# An antibody Fv against a DUF4351 domain-containing protein

The binder covers a largely helical surface of a DUF4351 domain-containing protein from Clostridiaceae, where hydrophobic side chains lie among charged ones.

Target sequence: MTEVGKMIRDDGVREGMEKGIEKGIEKGIEKGIEKGKAELLVKQLTKKFGNLSEEYENKIMKLSDRVLDIISIDIFELESLDELDKYF

Starting Fv: VH: QVQLVQSGAEVKKPGSSVKVSCKASGYTLPVIDTHWVRQAPGQGLEWIGVIFLNSLIPAYNQKFKGRATITADKSTSTAYMELSSLRSEDTAVYYCARYEHGASPEDEDEVVWGQGTLVTVSS VL: QIQLTQSPSSLSASVGDRVTITCSASSSSYLVYWYQQKPGKAPKAWIYKISNLMSGVPSRFSGSGSGTDYTLTISSLQPEDFATYYCQQLLGYLSTFGGGTKVEIK

Predicted structure:
């Protein structure tokens, strides 16, 4: 293997690691935003309906970003907690 | 597979209204928003608004607020978009697009477009 | 109001070229979608949630981005990739489209 060949391979490995770290940071930020949205929604639902069951809190904490956004729009039309079942 | 079938082409005079329908058939996911988008001849895509089918709550691009009315009928799986006070610049193909969201982040989304409805506004 | 600036508005490239299309948003959101539209046809969903390829989309396509800056890349342009590409951002109950990028193959 030539000196140039080793340099090209080493640059390829370093570039792959840098892209992997960038991807990991992006996923971490996405998960953090979802967690924050879910925690806020639990607080909003608790204020509107009283304490949520552990089951409902756990289900909300696992929802995707888009579904959390939709519930946050719909919350003003919800009349009871069991209406949350249509989102799970 | 979800398929969206829109109502047929229309020719309208300035000042009138048009109501376009969008009927869905086939498989659906539990969380759905239906969007309306138009494309004037030779131009790009312009978002008009959305209806969230779980609650039937609409939301609008500010440009169309006051002229556009988006509704849906769950029993027929049909969404509607009505645009009033038509002008020549409202001539466009009007599309519906259905976004079906899985509940968790790991679930895949589905996005399906209707075939488009040509609305021509001329005197 | 969300604004989404797409560039370039058009480009011409040869088969085999690497092509990159960019979108800059006025607000950040992970709900960024890409669409391919051929003349006379409805747009087709191509990439969802920044980087996930829709079923049937060739692996030469990729999406990336974070914050306000997003890209669609074609690693080796093919003749069937001639089309206009649009980005879309969903932010809460609002949405907008980029202005489109027309890709012409030399």
């Amino acid at each position: 293997m030539t000196e140039v060949g080793k340099m090209i391979r080493d640059d390829g490995v370093r570039e792959g690691m840098e892209k992997g770290i960038e991807k990991g940071i992006e996923k971490g930020i996405e998960k953090g935003i979802e967690k924050g949205k879910a925690e806020l929604l639990v607080k909003q639902l608790t204020k509107k309906f009283g304490n949520l069951s552990e089951e409902y809190e756990n289900k909300i904490m696992k929802l995707s970003d888009r579904v959390l956004d939709i519930i946050s729009i719909d919350i003003f039309e919800l009349e009871s907690l069991d209406e949350l079942d249509k989102y799970f | 597979q979800v398929q969206l079938v829109q109502s047929g082409a229309e020719v309208k005079k300035p000042g009138s209204s048009v109501k376009v329908s969008c009927k869905a058939s086939g498989y659906t996911l539990p969380v759905i928003d239906t969007h309306w988008v138009r494309q004037a001849p030779g131009q790009g895509l312009e978002w008009i608004g959305v209806i969230f089918l779980n609650s039937l709550i609409p939301a609008y691009n500010q440009k169309f607020k006051g002229r556009a009315t988006i509704t849906a009928d769950k029993s027929t799986s049909t969404a509607y978009m009505e645009l009033s006070s038509l002008r020549s610049e409202d001539t466009a193909v009007y599309y519906c697009a259905r976004y079906e969201h899985g509940a968790s982040p790991e679930d895949e989304d589905e996005v399906v477009w209707g075939q488009g409805t040509l609305v021509t506004v001329s005197s | 109001q969300i604004q989404l600036t797409q560039s370039p508005s058009s480009l011409s490239a040869s088969v085999g070229d690497r092509v990159t299309i960019t979108c800059s948003a006025s607000s950040s959101s992970y709900l960024v979608y890409w669409y391919q539209q051929k003349p006379g046809k409805a747009p087709k969903a191509w990439i969802y949630k920044i980087s996930n390829l829709m079923s049937g989309v060739p692996s030469r396509f990729s999406g990336s981005g974070s914050g306000t800056d997003y890209t669609l890349t074609i690693s080796s342009l093919q003749p069937e990739d001639f089309a206009t590409y649009y980005c879309q951002q969903l932010l809460g109950y609002l949405s907008t489209f980029g202005g489109g990028t027309k890709v012409e193959i030399k």

Binder residues carry H: (heavy chain) or L: (light chain), and target residues have no prefix. Numbering is sequential along each chain. All structures and effects on binding come from computation, not experiment. Each round is compared with the parent, the best design so far.

## The CDR3 loops and CDR-H1

In round 1, predicted engagement of the target by the L:p.Tyr93Glu variant wanes. An acid replaces an aromatic ring in CDR-L3, but neither design can be placed reliably on the target, so contacts cannot explain the loss.

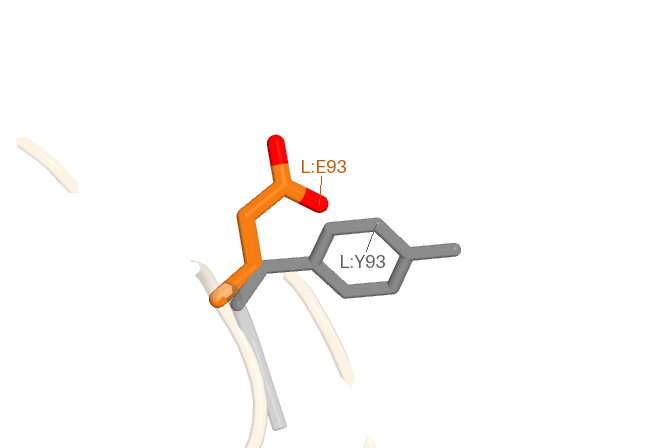
L:p.Tyr93Glu with the old binder laid onto the new pose, old side chain gray and new orange; target residues, blue elsewhere, are too distant to draw. In every panel, a dashed line is a polar contact in that particular model; some don't hold up in repeat predictions, and the text doesn't count them.

Under H:p.His101Arg in round 2, computed affinity goes down. This CDR-H3 side chain becomes longer and positively charged, but its partners are uncertain in both designs. Histidine stays.

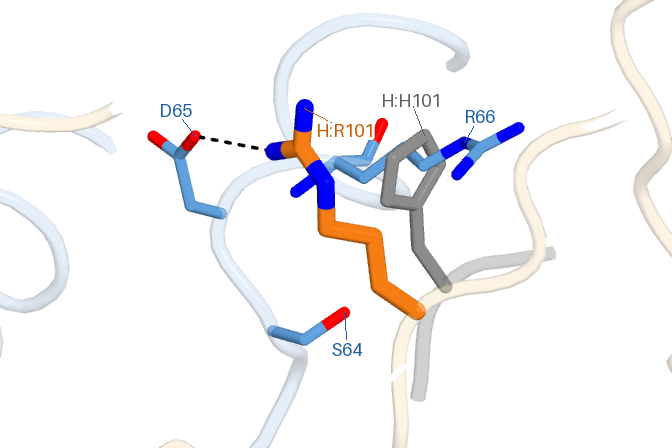
H:p.His101Arg with Ser64, Asp65 and Arg66, the old binder laid onto the new pose.

Under H:p.Gly102Leu in round 3, the modelled interface becomes neither stronger nor weaker. The new CDR-H3 leucine only grazes Ser64, perhaps burying too little surface to matter, and is not kept.

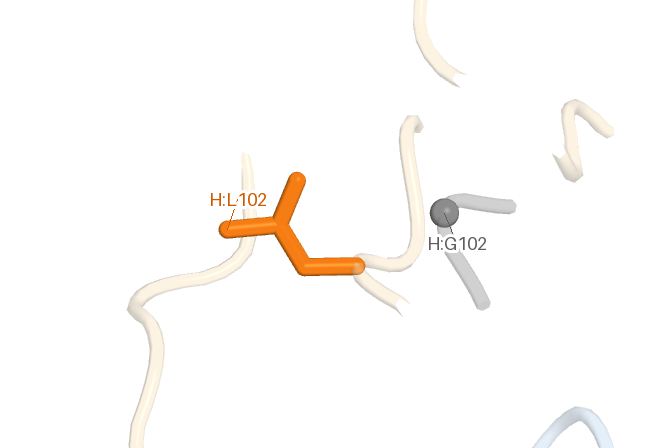
H:p.Gly102Leu, with no target residue near enough to draw.

Introducing H:p.Asp33Ser in round 4 decreases predicted affinity. The negative charge removed from CDR-H1 may be useful, although neither design has a dependable pose to show how. The start remains the parent.

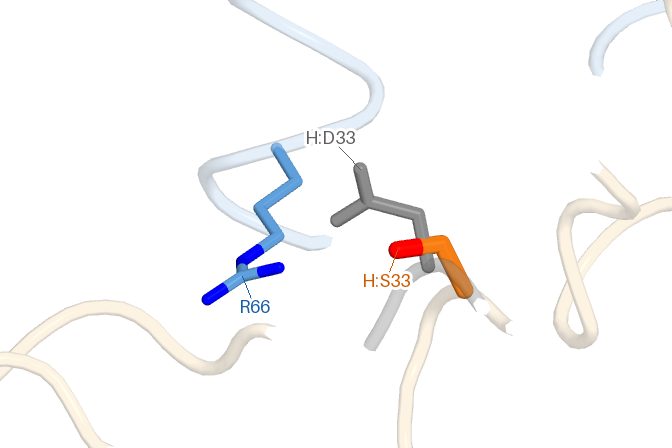
H:p.Asp33Ser with Arg66, the old binder laid onto the new pose.

After L:p.Tyr93Pro in round 5, the binder is expected to bind far more tightly. A credible pose emerges, with L:Pro93 resting against Ile73. Proline offers a compact nonpolar surface and restricts the backbone, so it may both fit the isoleucine and steady CDR-L3. This variant becomes the parent.

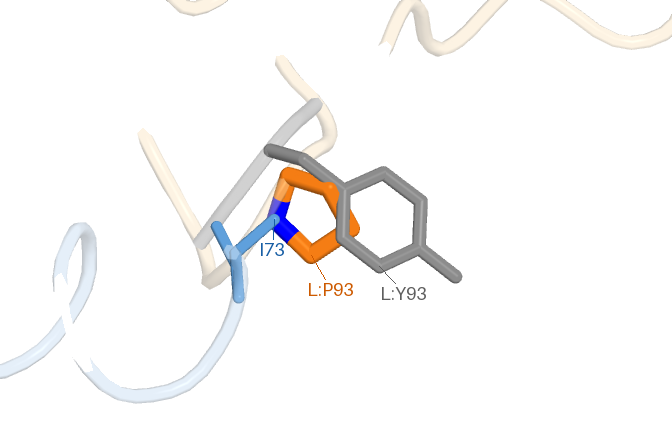
L:p.Tyr93Pro with Ile73.

## CDR-H2 and the surrounding loops

In round 6, modelled engagement by the H:p.Ser55Arg + H:p.Ala103Ser variant wanes sharply. In the parent, H:Ser55 of CDR-H2 hydrogen-bonds to Asp74 and lies against Glu77, while H:Ala103 of CDR-H3 touches Phe88 and shares a backbone hydrogen bond with Ser64. The variant has no reliable pose. Arginine may be too bulky despite the nearby acids, but either substitution could be responsible, and both are dropped.

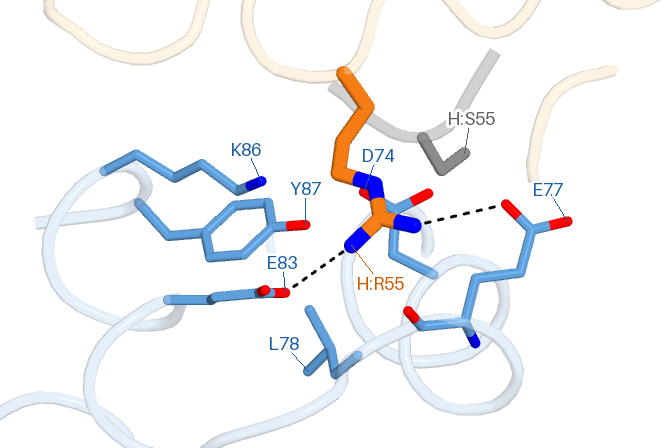
H:p.Ser55Arg with nearby residues including Asp74, Glu77 and Tyr87.

Under H:p.Val31Asn + L:p.Pro93Glu in round 7, predicted affinity falls steeply. H:Val31 of CDR-H1 nestles against Val67, Ile70 and Tyr87 in the parent, and L:Pro93 covers Ile73. With both made polar, the binder's placement becomes uncertain. Burying polar groups against hydrophobic ones is plausibly costly, though the two effects cannot be separated.

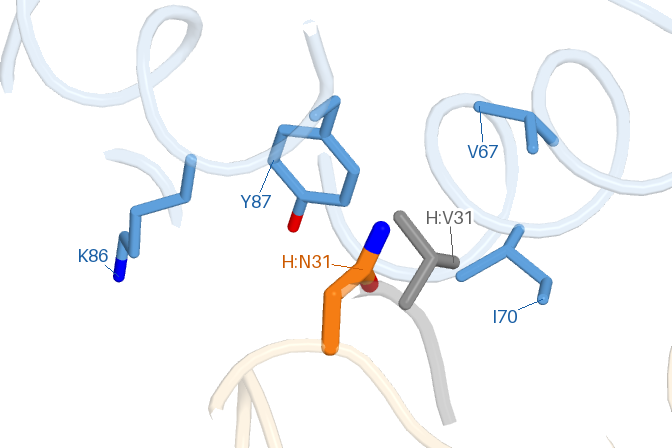
H:p.Val31Asn with Val67, Ile70, Lys86 and Tyr87, the variant laid onto the earlier design's pose.

Under H:p.Phe52Leu in round 8, the computed interface becomes weaker. The CDR-H2 phenylalanine spans Ile70 and Ile73, about one helical turn apart, whereas leucine reaches only Ile73. Hydrophobicity alone seems insufficient here without the breadth of the ring, which stays.

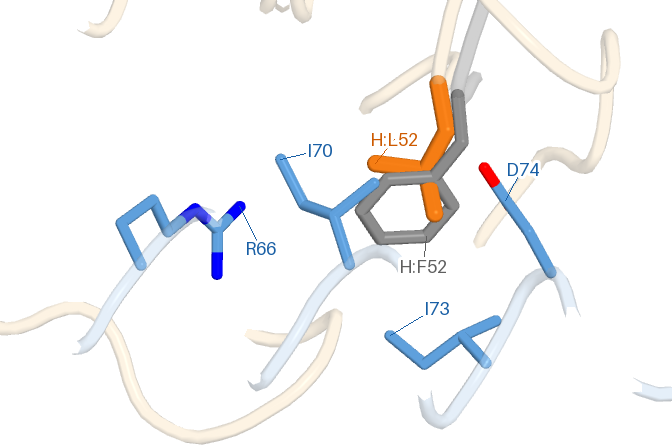
H:p.Phe52Leu with Arg66, Ile70, Ile73 and Asp74.

## CDR-H3 and its light-chain neighbours

Introducing H:p.Pro105Ser + L:p.Lys49Tyr in round 9 decreases expected affinity. H:Pro105 of CDR-H3 contacts Glu34, Leu63 and Ser64, of which serine retains only Ser64. In CDR-L2, L:Lys49 skims Glu30 and Ser64, and tyrosine merely brushes Arg66. The lost proline packing is a plausible cause, though not an isolated one. The parent stands.

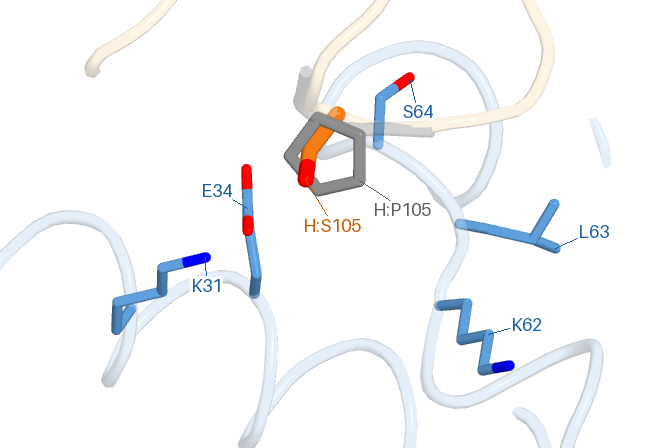
H:p.Pro105Ser with nearby residues including Glu34, Leu63 and Ser64.

After H:p.Ala103Pro + L:p.Leu31Asn in round 10, the binder is predicted to bind more tightly. H:Pro103 preserves alanine's backbone hydrogen bond with Ser64 and its contact with Phe88. In CDR-L1, L:Leu31 leans on Asp65 and Arg66; asparagine still meets Arg66 and now hydrogen-bonds to Asp65. A polar partner for the acid, a stiffer CDR-H3, or both may explain the gain. Both substitutions are carried forward.

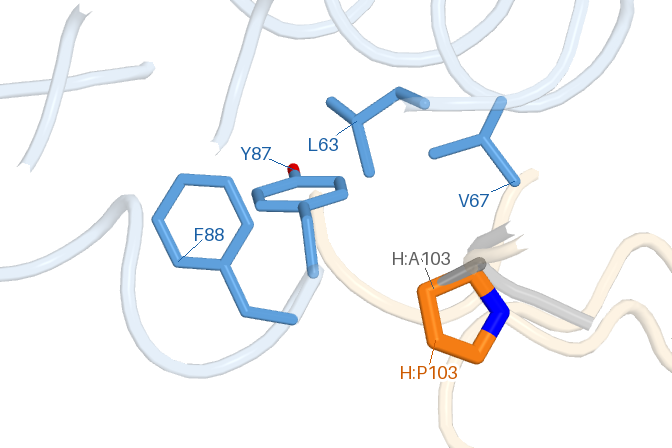
H:p.Ala103Pro with Leu63, Val67, Tyr87 and Phe88.

In round 11, computed engagement by the H:p.Pro103Arg variant persists essentially unchanged. Arginine keeps proline's contacts and adds a hydrogen bond to the Phe88 backbone. Elsewhere, H:His101 reaches Ile70 and the H:Gly102 backbone bonds to Ser64, but H:Asn54 loses its backbone hydrogen bond to Lys86 and H:Pro105 leaves Leu63. Gains and losses may cancel, and proline stays.

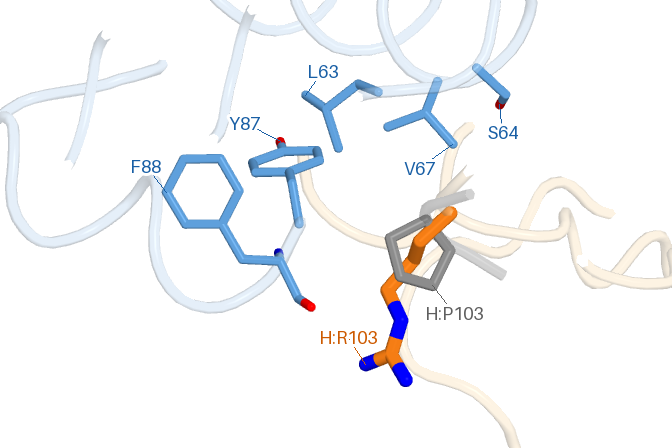
H:p.Pro103Arg with Leu63, Ser64, Val67, Tyr87 and Phe88.

Under H:p.Pro103Glu in round 12, modelled affinity goes down. Glutamate retains the Ser64 and Phe88 contacts and adds a backbone hydrogen bond to Ser64. H:His101 and H:Gly102 gain the same contacts as with arginine, and H:Pro105 again leaves Leu63. These contacts do not readily explain the decline, though an acid may be unwelcome beside Phe88, which ends the modelled chain.

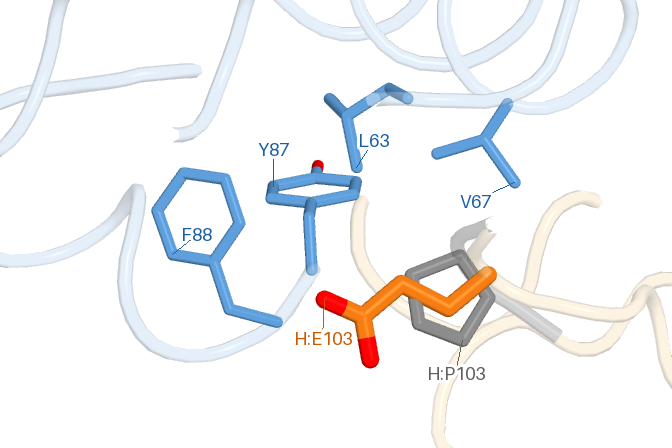
H:p.Pro103Glu with Leu63, Val67, Tyr87 and Phe88.

## Around target Ser64 and Arg66

Under H:p.Asp33Glu in round 13, the predicted interface becomes stronger. Both acids form a salt bridge with Arg66, so the type of contact does not distinguish them. Glutamate's extra methylene may let the charges meet with better geometry. The substitution joins the parent.

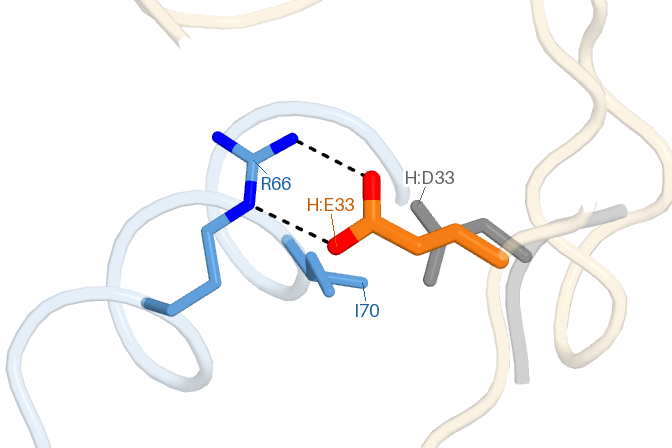
H:p.Asp33Glu with Arg66 and Ile70.

Introducing H:p.Pro105Asp + L:p.Pro93Leu in round 14 decreases computed affinity. H:Asp105 keeps Ser64 and gains a salt bridge with Lys31, but gives up packing against Glu34 and Leu63 and brings its charge close to Glu30 and Glu34. L:Leu93 still touches Ile73, without proline's backbone restraint. Repulsion, lost packing or looser loops could each contribute, and neither substitution is kept.

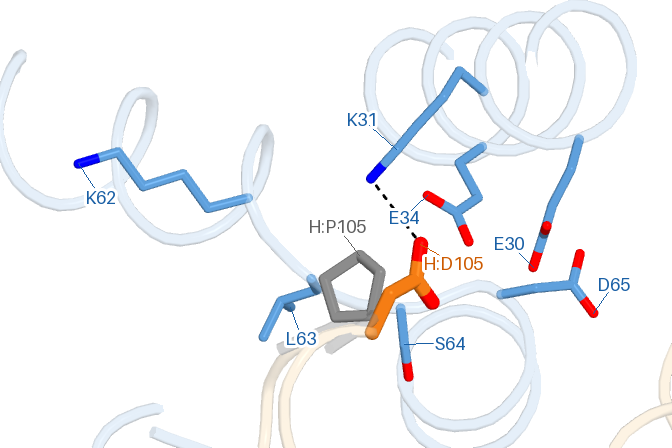
H:p.Pro105Asp with nearby residues including Glu30, Lys31, Glu34 and Ser64.

After H:p.Pro103Asn in round 15, the binder is expected to bind more loosely. Like arginine, asparagine retains proline's contacts and hydrogen-bonds to the Phe88 backbone, so contacts alone do not account for the loss. Perhaps giving up the ring has a cost that arginine's long side chain offsets and asparagine or glutamate cannot.

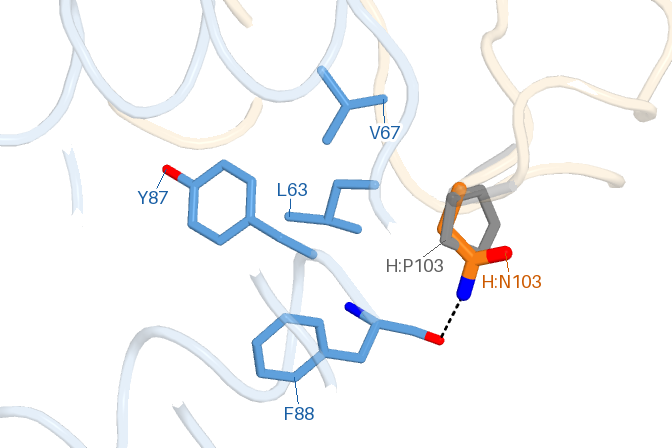
H:p.Pro103Asn with Leu63, Val67, Tyr87 and Phe88.

In round 16, predicted engagement by the H:p.Glu33Lys + L:p.Leu90Trp variant wanes greatly. Both parent residues meet Arg66, H:Glu33 through its salt bridge and L:Leu90 of CDR-L3 through packing. The variant cannot be positioned with confidence. Lysine may repel the arginine and tryptophan may crowd it, but their shares are unknown. The parent stands.

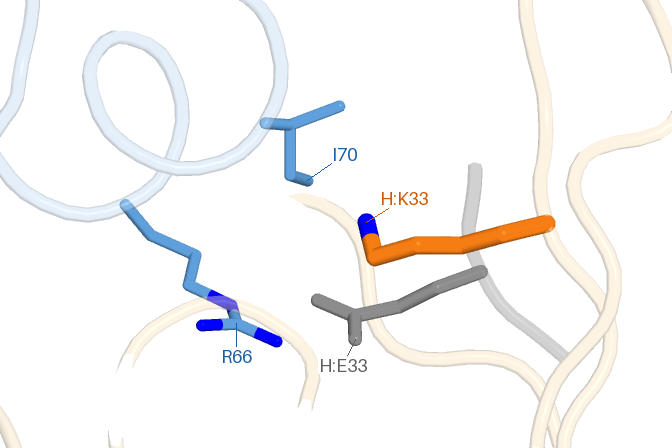
H:p.Glu33Lys with Arg66 and Ile70, the variant laid onto the earlier design's pose.

## The whole interface

The best design is that of round 13, carrying H:p.Asp33Glu + H:p.Ala103Pro + L:p.Leu31Asn + L:p.Tyr93Pro. It is predicted to bind far better than the start, with moderate confidence in the modelled interface.

Final Fv: VH: QVQLVQSGAEVKKPGSSVKVSCKASGYTLPVIETHWVRQAPGQGLEWIGVIFLNSLIPAYNQKFKGRATITADKSTSTAYMELSSLRSEDTAVYYCARYEHGPSPEDEDEVVWGQGTLVTVSS VL: QIQLTQSPSSLSASVGDRVTITCSASSSSYNVYWYQQKPGKAPKAWIYKISNLMSGVPSRFSGSGSGTDYTLTISSLQPEDFATYYCQQLLGPLSTFGGGTKVEIK

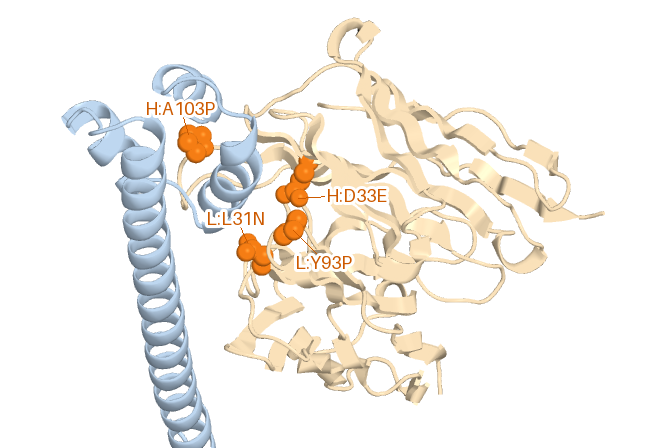
The final complex, target pale blue and binder pale orange, with side chains that differ from the start as orange spheres.

The predictions favor a binder that surrounds Arg66. An acid at H:33 pairs with it, glutamate in preference to aspartate, while H:His101, L:Asn31 and L:Leu90 pack around it and the L:Gly92 backbone supplies a hydrogen bond. The neighbouring hydrophobic surface calls for nonpolar partners: valine at H:31, a broad ring at H:52 across Ile70 and Ile73, and proline at L:93, the largest gain from a single substitution.

Small polar side chains, L:Asn31 and H:Ser55, serve Asp65 and Asp74, and H:Pro105 packs against Leu63 and Ser64, although these positions are varied only in pairs. At H:103, whose backbone bonds to Ser64, proline and arginine fare about equally, and glutamate and asparagine fare worse.

The predictions disfavor removing the charge at H:33, shrinking H:52 to leucine, and placing arginine at H:101 or glutamate at L:93. Less directly, they argue against bulk at H:55 or L:90, lysine at H:33, a polar residue at H:31, and serine or aspartate at H:105. An added hydrogen bond or salt bridge does not by itself ensure a predicted gain.